Mutating a nanobody against a DM2 domain-containing protein from Erythrobacteraceae

Target sequence, possibly a single domain of the protein: MAGKNNALQKPVNVSSELQAVIGVATATRAQVTSKVWEYIKANGLQDSKDKRQINPDAKLGAVVGKDQLSMFKMTAAVSKHLS

Starting nanobody, numbered sequentially like the target: EVQLVESGGGLVQPGGSLRLSCTTSTSIFRKLDVGWYRQAPGKQRELVASIFDDGSTDYADSMKGRFTISRDNARNTVFLEMNNLTTEDTAVYYCNAMYLSGGEPRGSYWGQGTQVTVSS

Here is the predicted structure of the unmutated complex.
Amino acid sequence: MAGKNNALQKPVNVSSELQAVIGVATATRAQVTSKVWEYIKANGLQDSKDKRQINPDAKLGAVVGKDQLSMFKMTAAVSKHLS
Amino acid sequence: EVQLVESGGGLVQPGGSLRLSCTTSTSIFRKLDVGWYRQAPGKQRELVASIFDDGSTDYADSMKGRFTISRDNARNTVFLEMNNLTTEDTAVYYCNAMYLSGGEPRGSYWGQGTQVTVSS
Repeated sequence: MAGKNNALQKPVNVSSELQAVIGVATATRAQVTSKVWEYIKANGLQDSKDKRQINPDAKLGAVVGKDQLSMFKMTAAVSKHLS
Repeated sequence: EVQLVESGGGLVQPGGSLRLSCTTSTSIFRKLDVGWYRQAPGKQRELVASIFDDGSTDYADSMKGRFTISRDNARNTVFLEMNNLTTEDTAVYYCNAMYLSGGEPRGSYWGQGTQVTVSS
């Protein structure tokens, strides 16, 4: 049963760059976050010494930039690709 | 399941201050890392500040000196203290909590947001 965080349960459109990462053209913001983390885990993109830091590959880098960034800064960058 | 509730938003005049709260009842609060974000109408969501489970903090450069993030583990609450507010700070403010157990992302949780309006 869905229903909590109703403002965040609305589907949003996903940019073409972010679609390359998460595989869908629409999703809720919660789903986007979950799918981005699935991608990160599947591709080993967490820093080995600080798991809160992300080292982007080429696909994720098109969304969040190429440099290492915190998981919270990544979330902000991903949000720019949602409309 | 972690539910976050933001509060403390409202209408304030330029130069004013507000203190936002992000509260949860979860037993794992002490293990959560929390970020405050905001989104103005027609603009993209941006990070304001983050606080980690060890109490360390990080701020967006544009927020330094005006905003303070803190946590109170006894009350399961993260605060965002906002000073010297301008109309540019008008936005819905959201908290996001992340749970990493042994470095493994176990969950990401969002609140519903609280409206902050800075207007004369």

All structures and effects described here were computed and remain unverified by experiment.

The first mutant, D53I in CDR2, was expected to enhance affinity. The binder's aspartate had formed a salt bridge with target R52, whereas isoleucine packed against that residue. Arginine has a hydrocarbon stem as well as a charged tip, and nonpolar contact may have been worth more here than the ion pair. This mutant became the parent, the design on which further mutations were made.

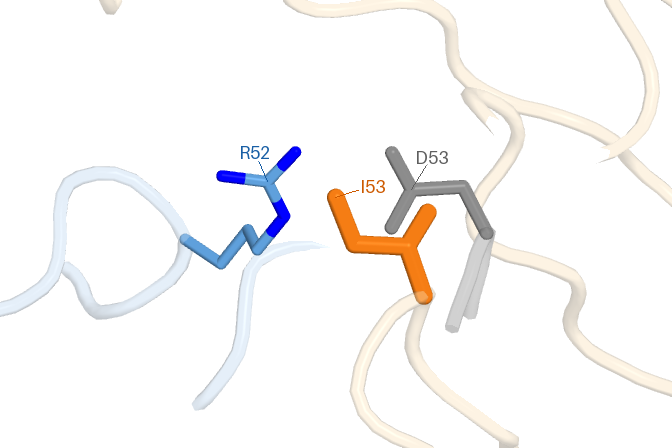
D53I beside target R52, with the old side chain in gray, the new one in orange and the target residue in blue. Each close-up shows one of several predicted models, with close polar atoms joined by dashes; the text goes by what most predictions agree on, which may be fewer bonds.

Making S50F and F52L together in CDR2 was expected to reduce affinity greatly. Both new side chains still met target F72, and the leucine still touched target R52, but the binder shifted. Its D58 lost a salt bridge to target K73 and its L100 left target K51, while its W110 and Q112 gained contact with target L8 and N5. Redistributing bulk around F72 may have displaced the binder, though neither mutation could be blamed alone. The parent was kept.

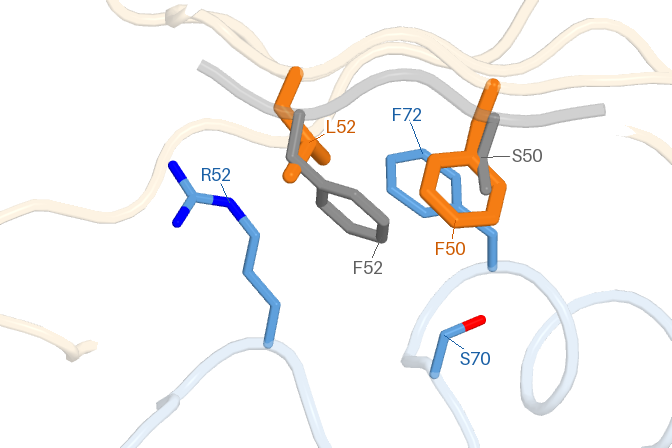
S50F and F52L with target R52, S70 and F72.

The next mutant paired D33Q in CDR1 with F52L, and was expected to reduce affinity sharply. In the parent, binder D33 and F52 both lay against target R52 and F72, with D33 also touching M71 and forming a salt bridge to R52. The mutant could not be placed reliably on the target. Losing a charge and an aromatic ring from the same patch was a plausible cause, and the pair was dropped.

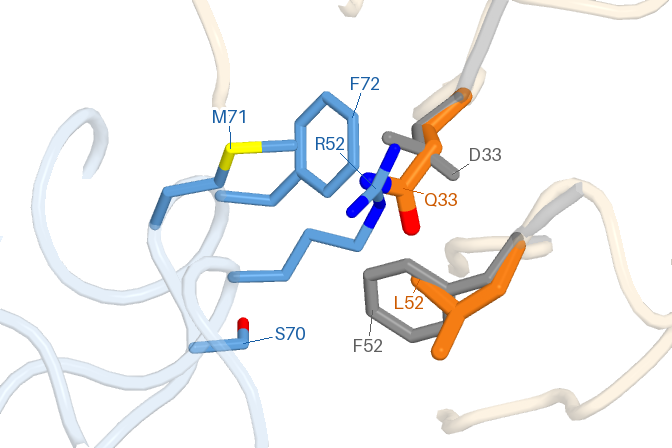
D33Q and F52L laid onto the parent's pose, with target R52, S70, M71 and F72.

V34I, in CDR1, was expected to leave affinity about the same. Valine and isoleucine alike only grazed target F72, so the extra methyl group apparently had little to offer. Binder P105 lost contact with target K41 at no evident cost. The parent kept its valine.

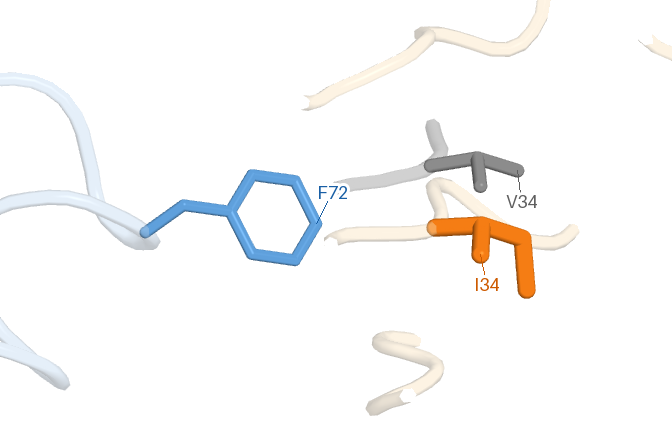
V34I near target F72.

Lengthening an acidic CDR1 side chain with D33E was expected to reduce affinity. Glutamate stayed against target M71 and F72 but lost both the packing and the salt bridge with R52. Binder M98 and L100 also parted from target W37 and K51, respectively. Since the charge was unchanged, the shorter reach of aspartate probably positioned it better for the arginine. D33 was retained.

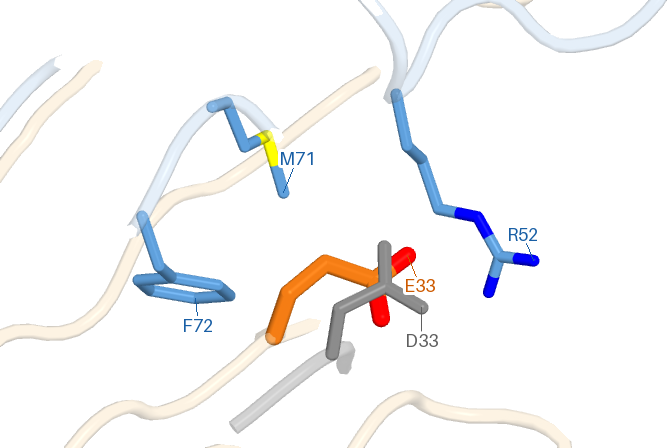
D33E with target R52, M71 and F72.

In CDR3, G103E was expected to reduce affinity by a wide margin. The glycine backbone had made a hydrogen bond to target Q46. Glutamate lost that bond and rested on target K51, which in turn lost contact with binder L100. An acid beside a lysine can look attractive, but no salt bridge appeared, and the loop may have needed the backbone freedom of glycine. The mutation was discarded.

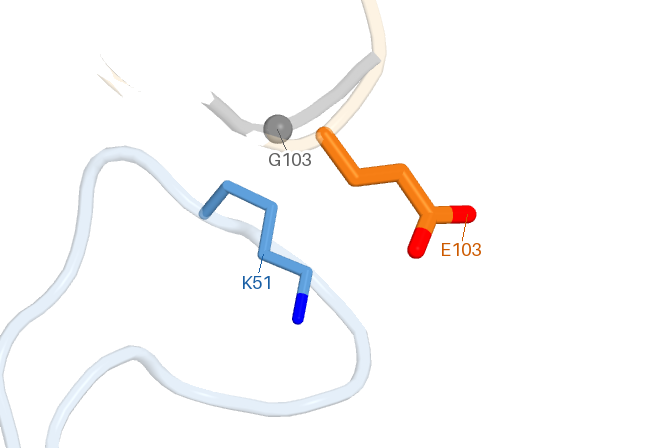
G103E beside target K51.

Together, D33F in CDR1 and L100Y in CDR3 were expected to reduce affinity severely. Both original residues had touched target R52 and M71, with the aspartate supplying a salt bridge and the leucine also reaching K51. No dependable pose emerged for the mutant. Two aromatic rings may have overcrowded this shared surface while removing a useful charge, but their effects could not be separated. The parent stood.

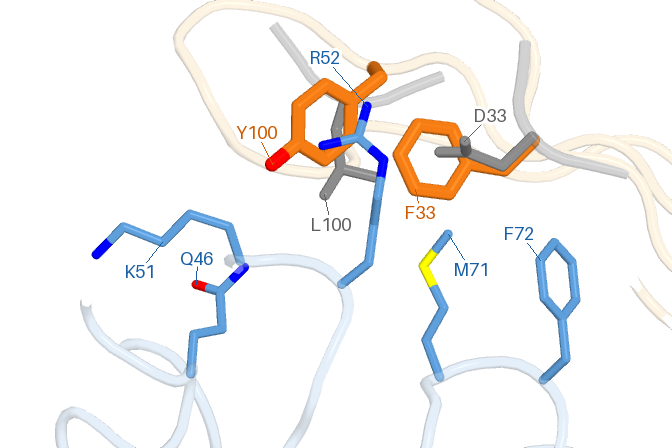
D33F and L100Y laid onto the parent's pose, with target Q46, K51, R52, M71 and F72.

Little change in affinity was expected from Y59K in CDR2. Neither tyrosine nor lysine made lasting contact with the target, which probably explained why such different chemistry was tolerated. Binder P105 again slipped off target K41, and the mutation was not carried forward.

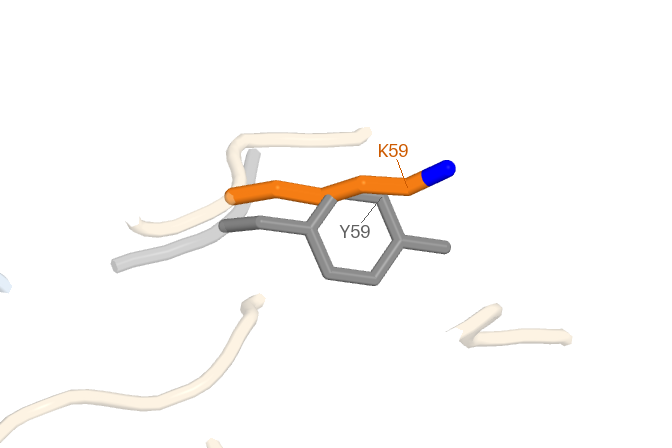
Y59K, with no target residue close enough to be drawn.

G35S, in CDR1, was expected to reduce affinity greatly. Glycine had only brushed target F72, yet with serine the binder had no trustworthy placement. A glycine can matter for the room it leaves, and even a small side chain may have crowded F72 or the binder residues around it. Without a reliable pose, that remained a guess. The glycine stayed.

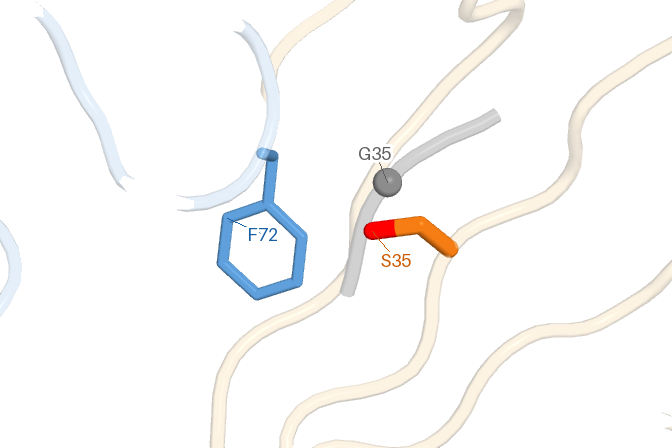
G35S near target F72.

Swapping isomers in CDR3 with L100I was expected to reduce affinity substantially. Leucine had rested against target K51, R52 and M71, whereas isoleucine scarcely reached M71. Binder D33 stopped packing against target R52, and binder G103 lost its hydrogen bond to target Q46. Binder P105 traded its packing against target K41 for a backbone hydrogen bond. Isoleucine branches closer to the backbone, which may have reshaped the loop, so equal size and similar hydrophobicity were not enough. Leucine was kept.

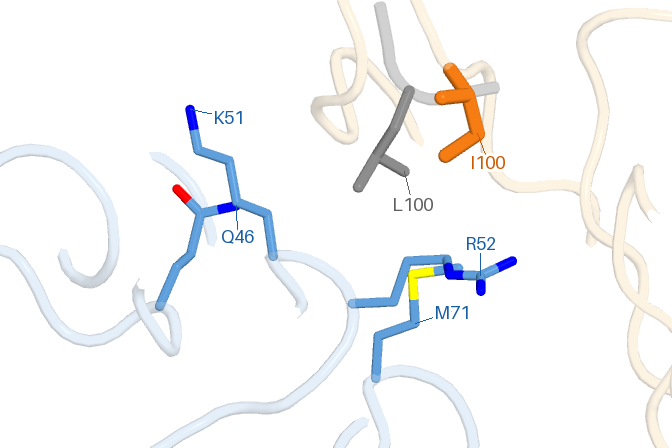
L100I with target Q46, K51, R52 and M71.

The CDR2 mutation S50D was expected to reduce affinity steeply. Aspartate touched target F72 as serine had, but the binder moved. Its M98 and L100 lost target W37 and K51, and its E104 lost a salt bridge to target K41, although its W110 gained target L8. Holding a charge against a nonpolar ring is generally costly and may have driven the shift. The parent was unchanged.

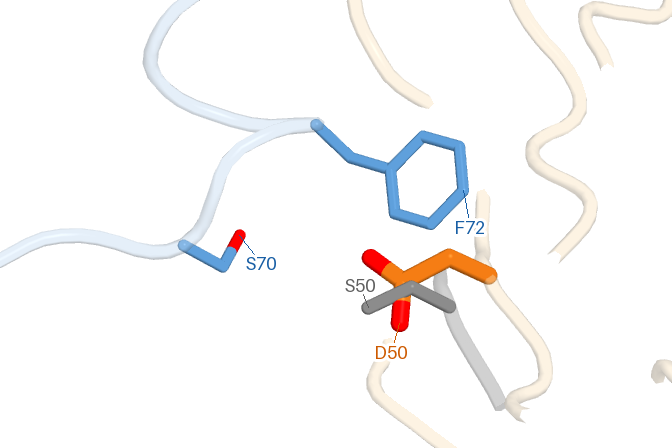
S50D with target S70 and F72.

G103L, in CDR3, was expected to reduce affinity greatly. Like glutamate before it, leucine settled against target K51 and gave up the backbone hydrogen bond to target Q46. That a charged and a nonpolar side chain fared alike suggested that the trouble lay in replacing glycine itself. G103 remained.

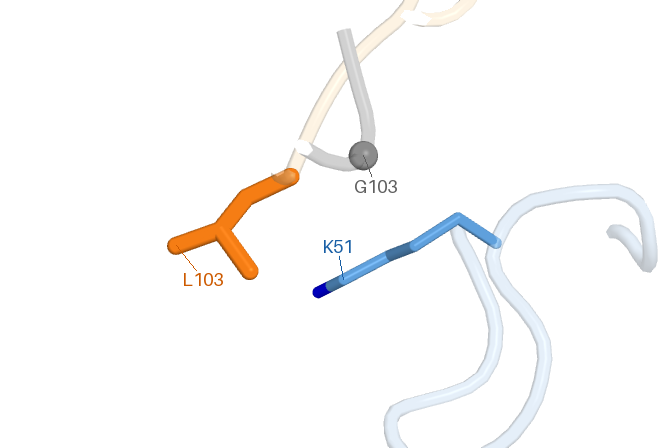
G103L beside target K51.

A mutant combining D58E in CDR2 with E104Y in CDR3 was expected to enhance affinity. At binder position 58, a salt bridge to target K73 gave way to packing against that lysine and a hydrogen bond to target S70. At position 104, tyrosine lay against target K41 in place of the earlier salt bridge, while binder P105 lost its contact with K41. The longer reach of glutamate and the fit of a ring along a lysine stem could each have helped, but neither was tested alone. Both passed into the new parent.

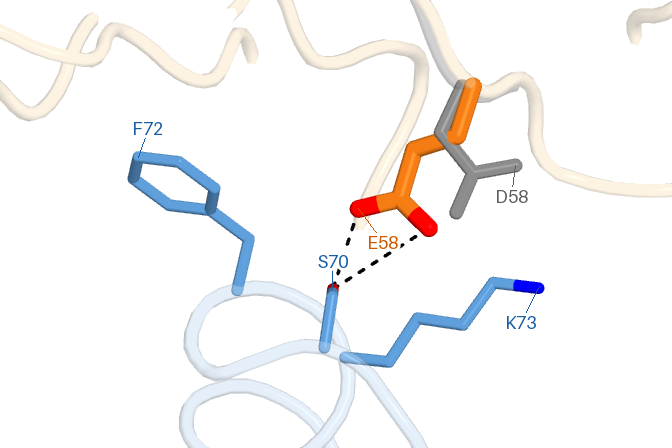
D58E with target S70, F72 and K73.

On this parent, E58Q was expected to reduce affinity. Glutamine lost the hydrogen bond to target S70 and the packing against K73, and only skimmed target Q53 and S70. Binder W110 also left target T75. Because glutamine is about the size of glutamate but neutral, the result suggested that negative charge helped hold this side chain near the lysine. E58 was kept.

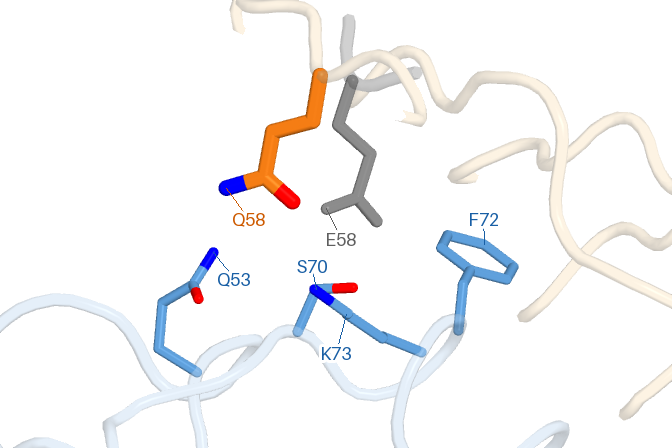
E58Q with target Q53, S70, F72 and K73.

Replacing a CDR2 ring through F52M was expected to reduce affinity. Methionine maintained contact with target R52 and F72, but binder M98, L100 and W110 lost target W37, K51 and T75, respectively. The local contacts did not explain the outcome, though a rigid ring may have seated the binder better than a flexible chain. Phenylalanine stayed.

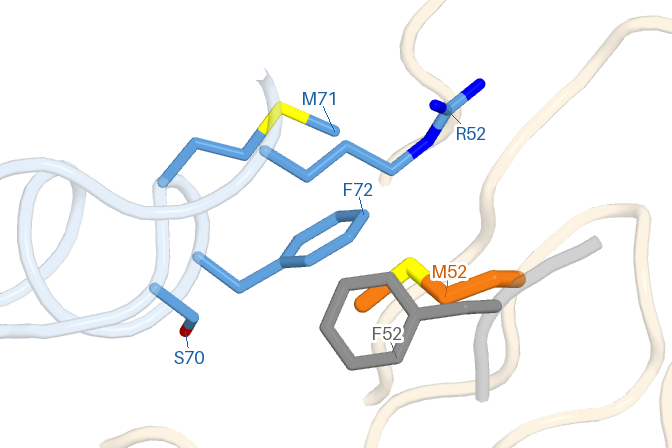
F52M with target R52, S70, M71 and F72.

P105F, in CDR3, was expected to enhance affinity. Proline had touched target W37, and phenylalanine kept that contact while extending to T33 on the same helix. Binder M98 lost contact with W37, but the larger ring apparently covered enough of the helix to compensate. The mutation was carried forward.

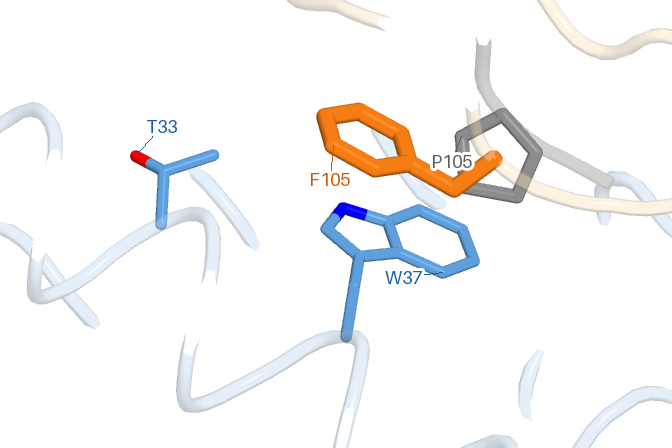
P105F with target T33 and W37.

Combining S50E in CDR2 with F105K in CDR3 was expected to reduce affinity drastically. In the parent, the serine lay against target F72 and the phenylalanine against target T33 and W37. The mutant gave no reliable binding arrangement. Each mutation put a charge where an aromatic target residue had been contacted, a likely mismatch, although their shares of the loss were unknown. Neither was adopted.

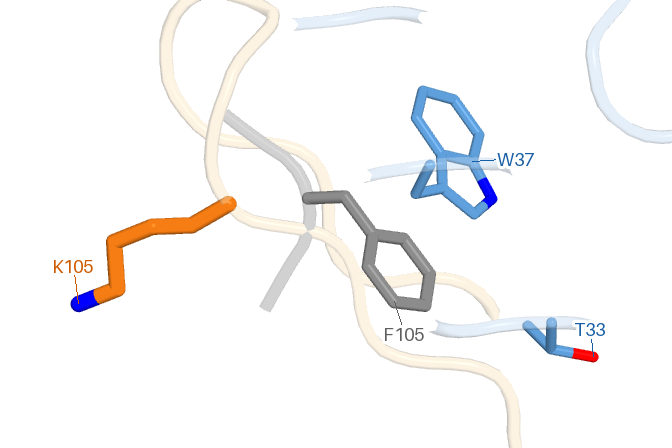
F105K laid onto the parent's pose, with target T33 and W37.

The best design overall carried D53I, D58E, E104Y and P105F, which together were expected to enhance affinity greatly over the starting nanobody. Its interface was predicted with confidence, and in this complex binder E58 formed a salt bridge with target K73 as well as the hydrogen bond to S70.

Final sequence: EVQLVESGGGLVQPGGSLRLSCTTSTSIFRKLDVGWYRQAPGKQRELVASIFIDGSTEYADSMKGRFTISRDNARNTVFLEMNNLTTEDTAVYYCNAMYLSGGYFRGSYWGQGTQVTVSS

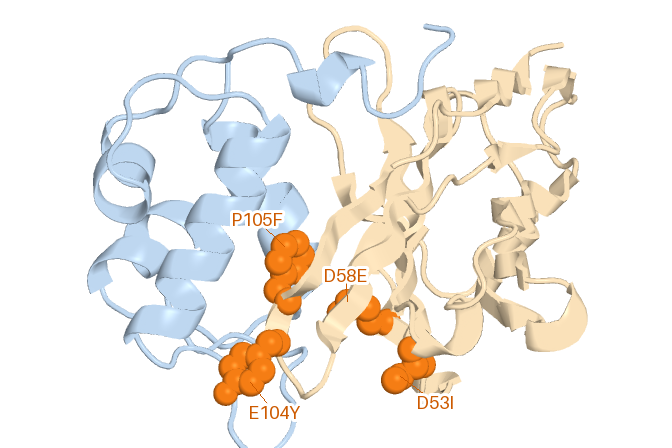
The whole final complex, with the target in pale blue, the binder in pale orange and the side chains that differ from the start as orange spheres.

The predictions favored a binder that fitted closely around target M71 and F72 and the nearby R52. On the binder, that meant a short acid at position 33, a small neutral serine at 50, an aromatic ring at 52, a nonpolar isoleucine at 53 and leucine at 100. Binder Y37, L47 and M98 also surrounded target F72, and binder W110 met target L8 and T75, though these positions were never varied.

Farther out, the predictions favored glutamate at binder position 58 for target S70 and K73, and phenylalanine at 105 for target T33 and W37. Tyrosine at 104 against target K41 was supported only alongside D58E. They disfavored replacing the binder's glycines at 35 and 103, placing an acid at 50, and removing the charge at 58. Even conservative swaps at 33 and 100 were expected to reduce affinity, suggesting that this target needed a match in side-chain shape as well as in chemistry.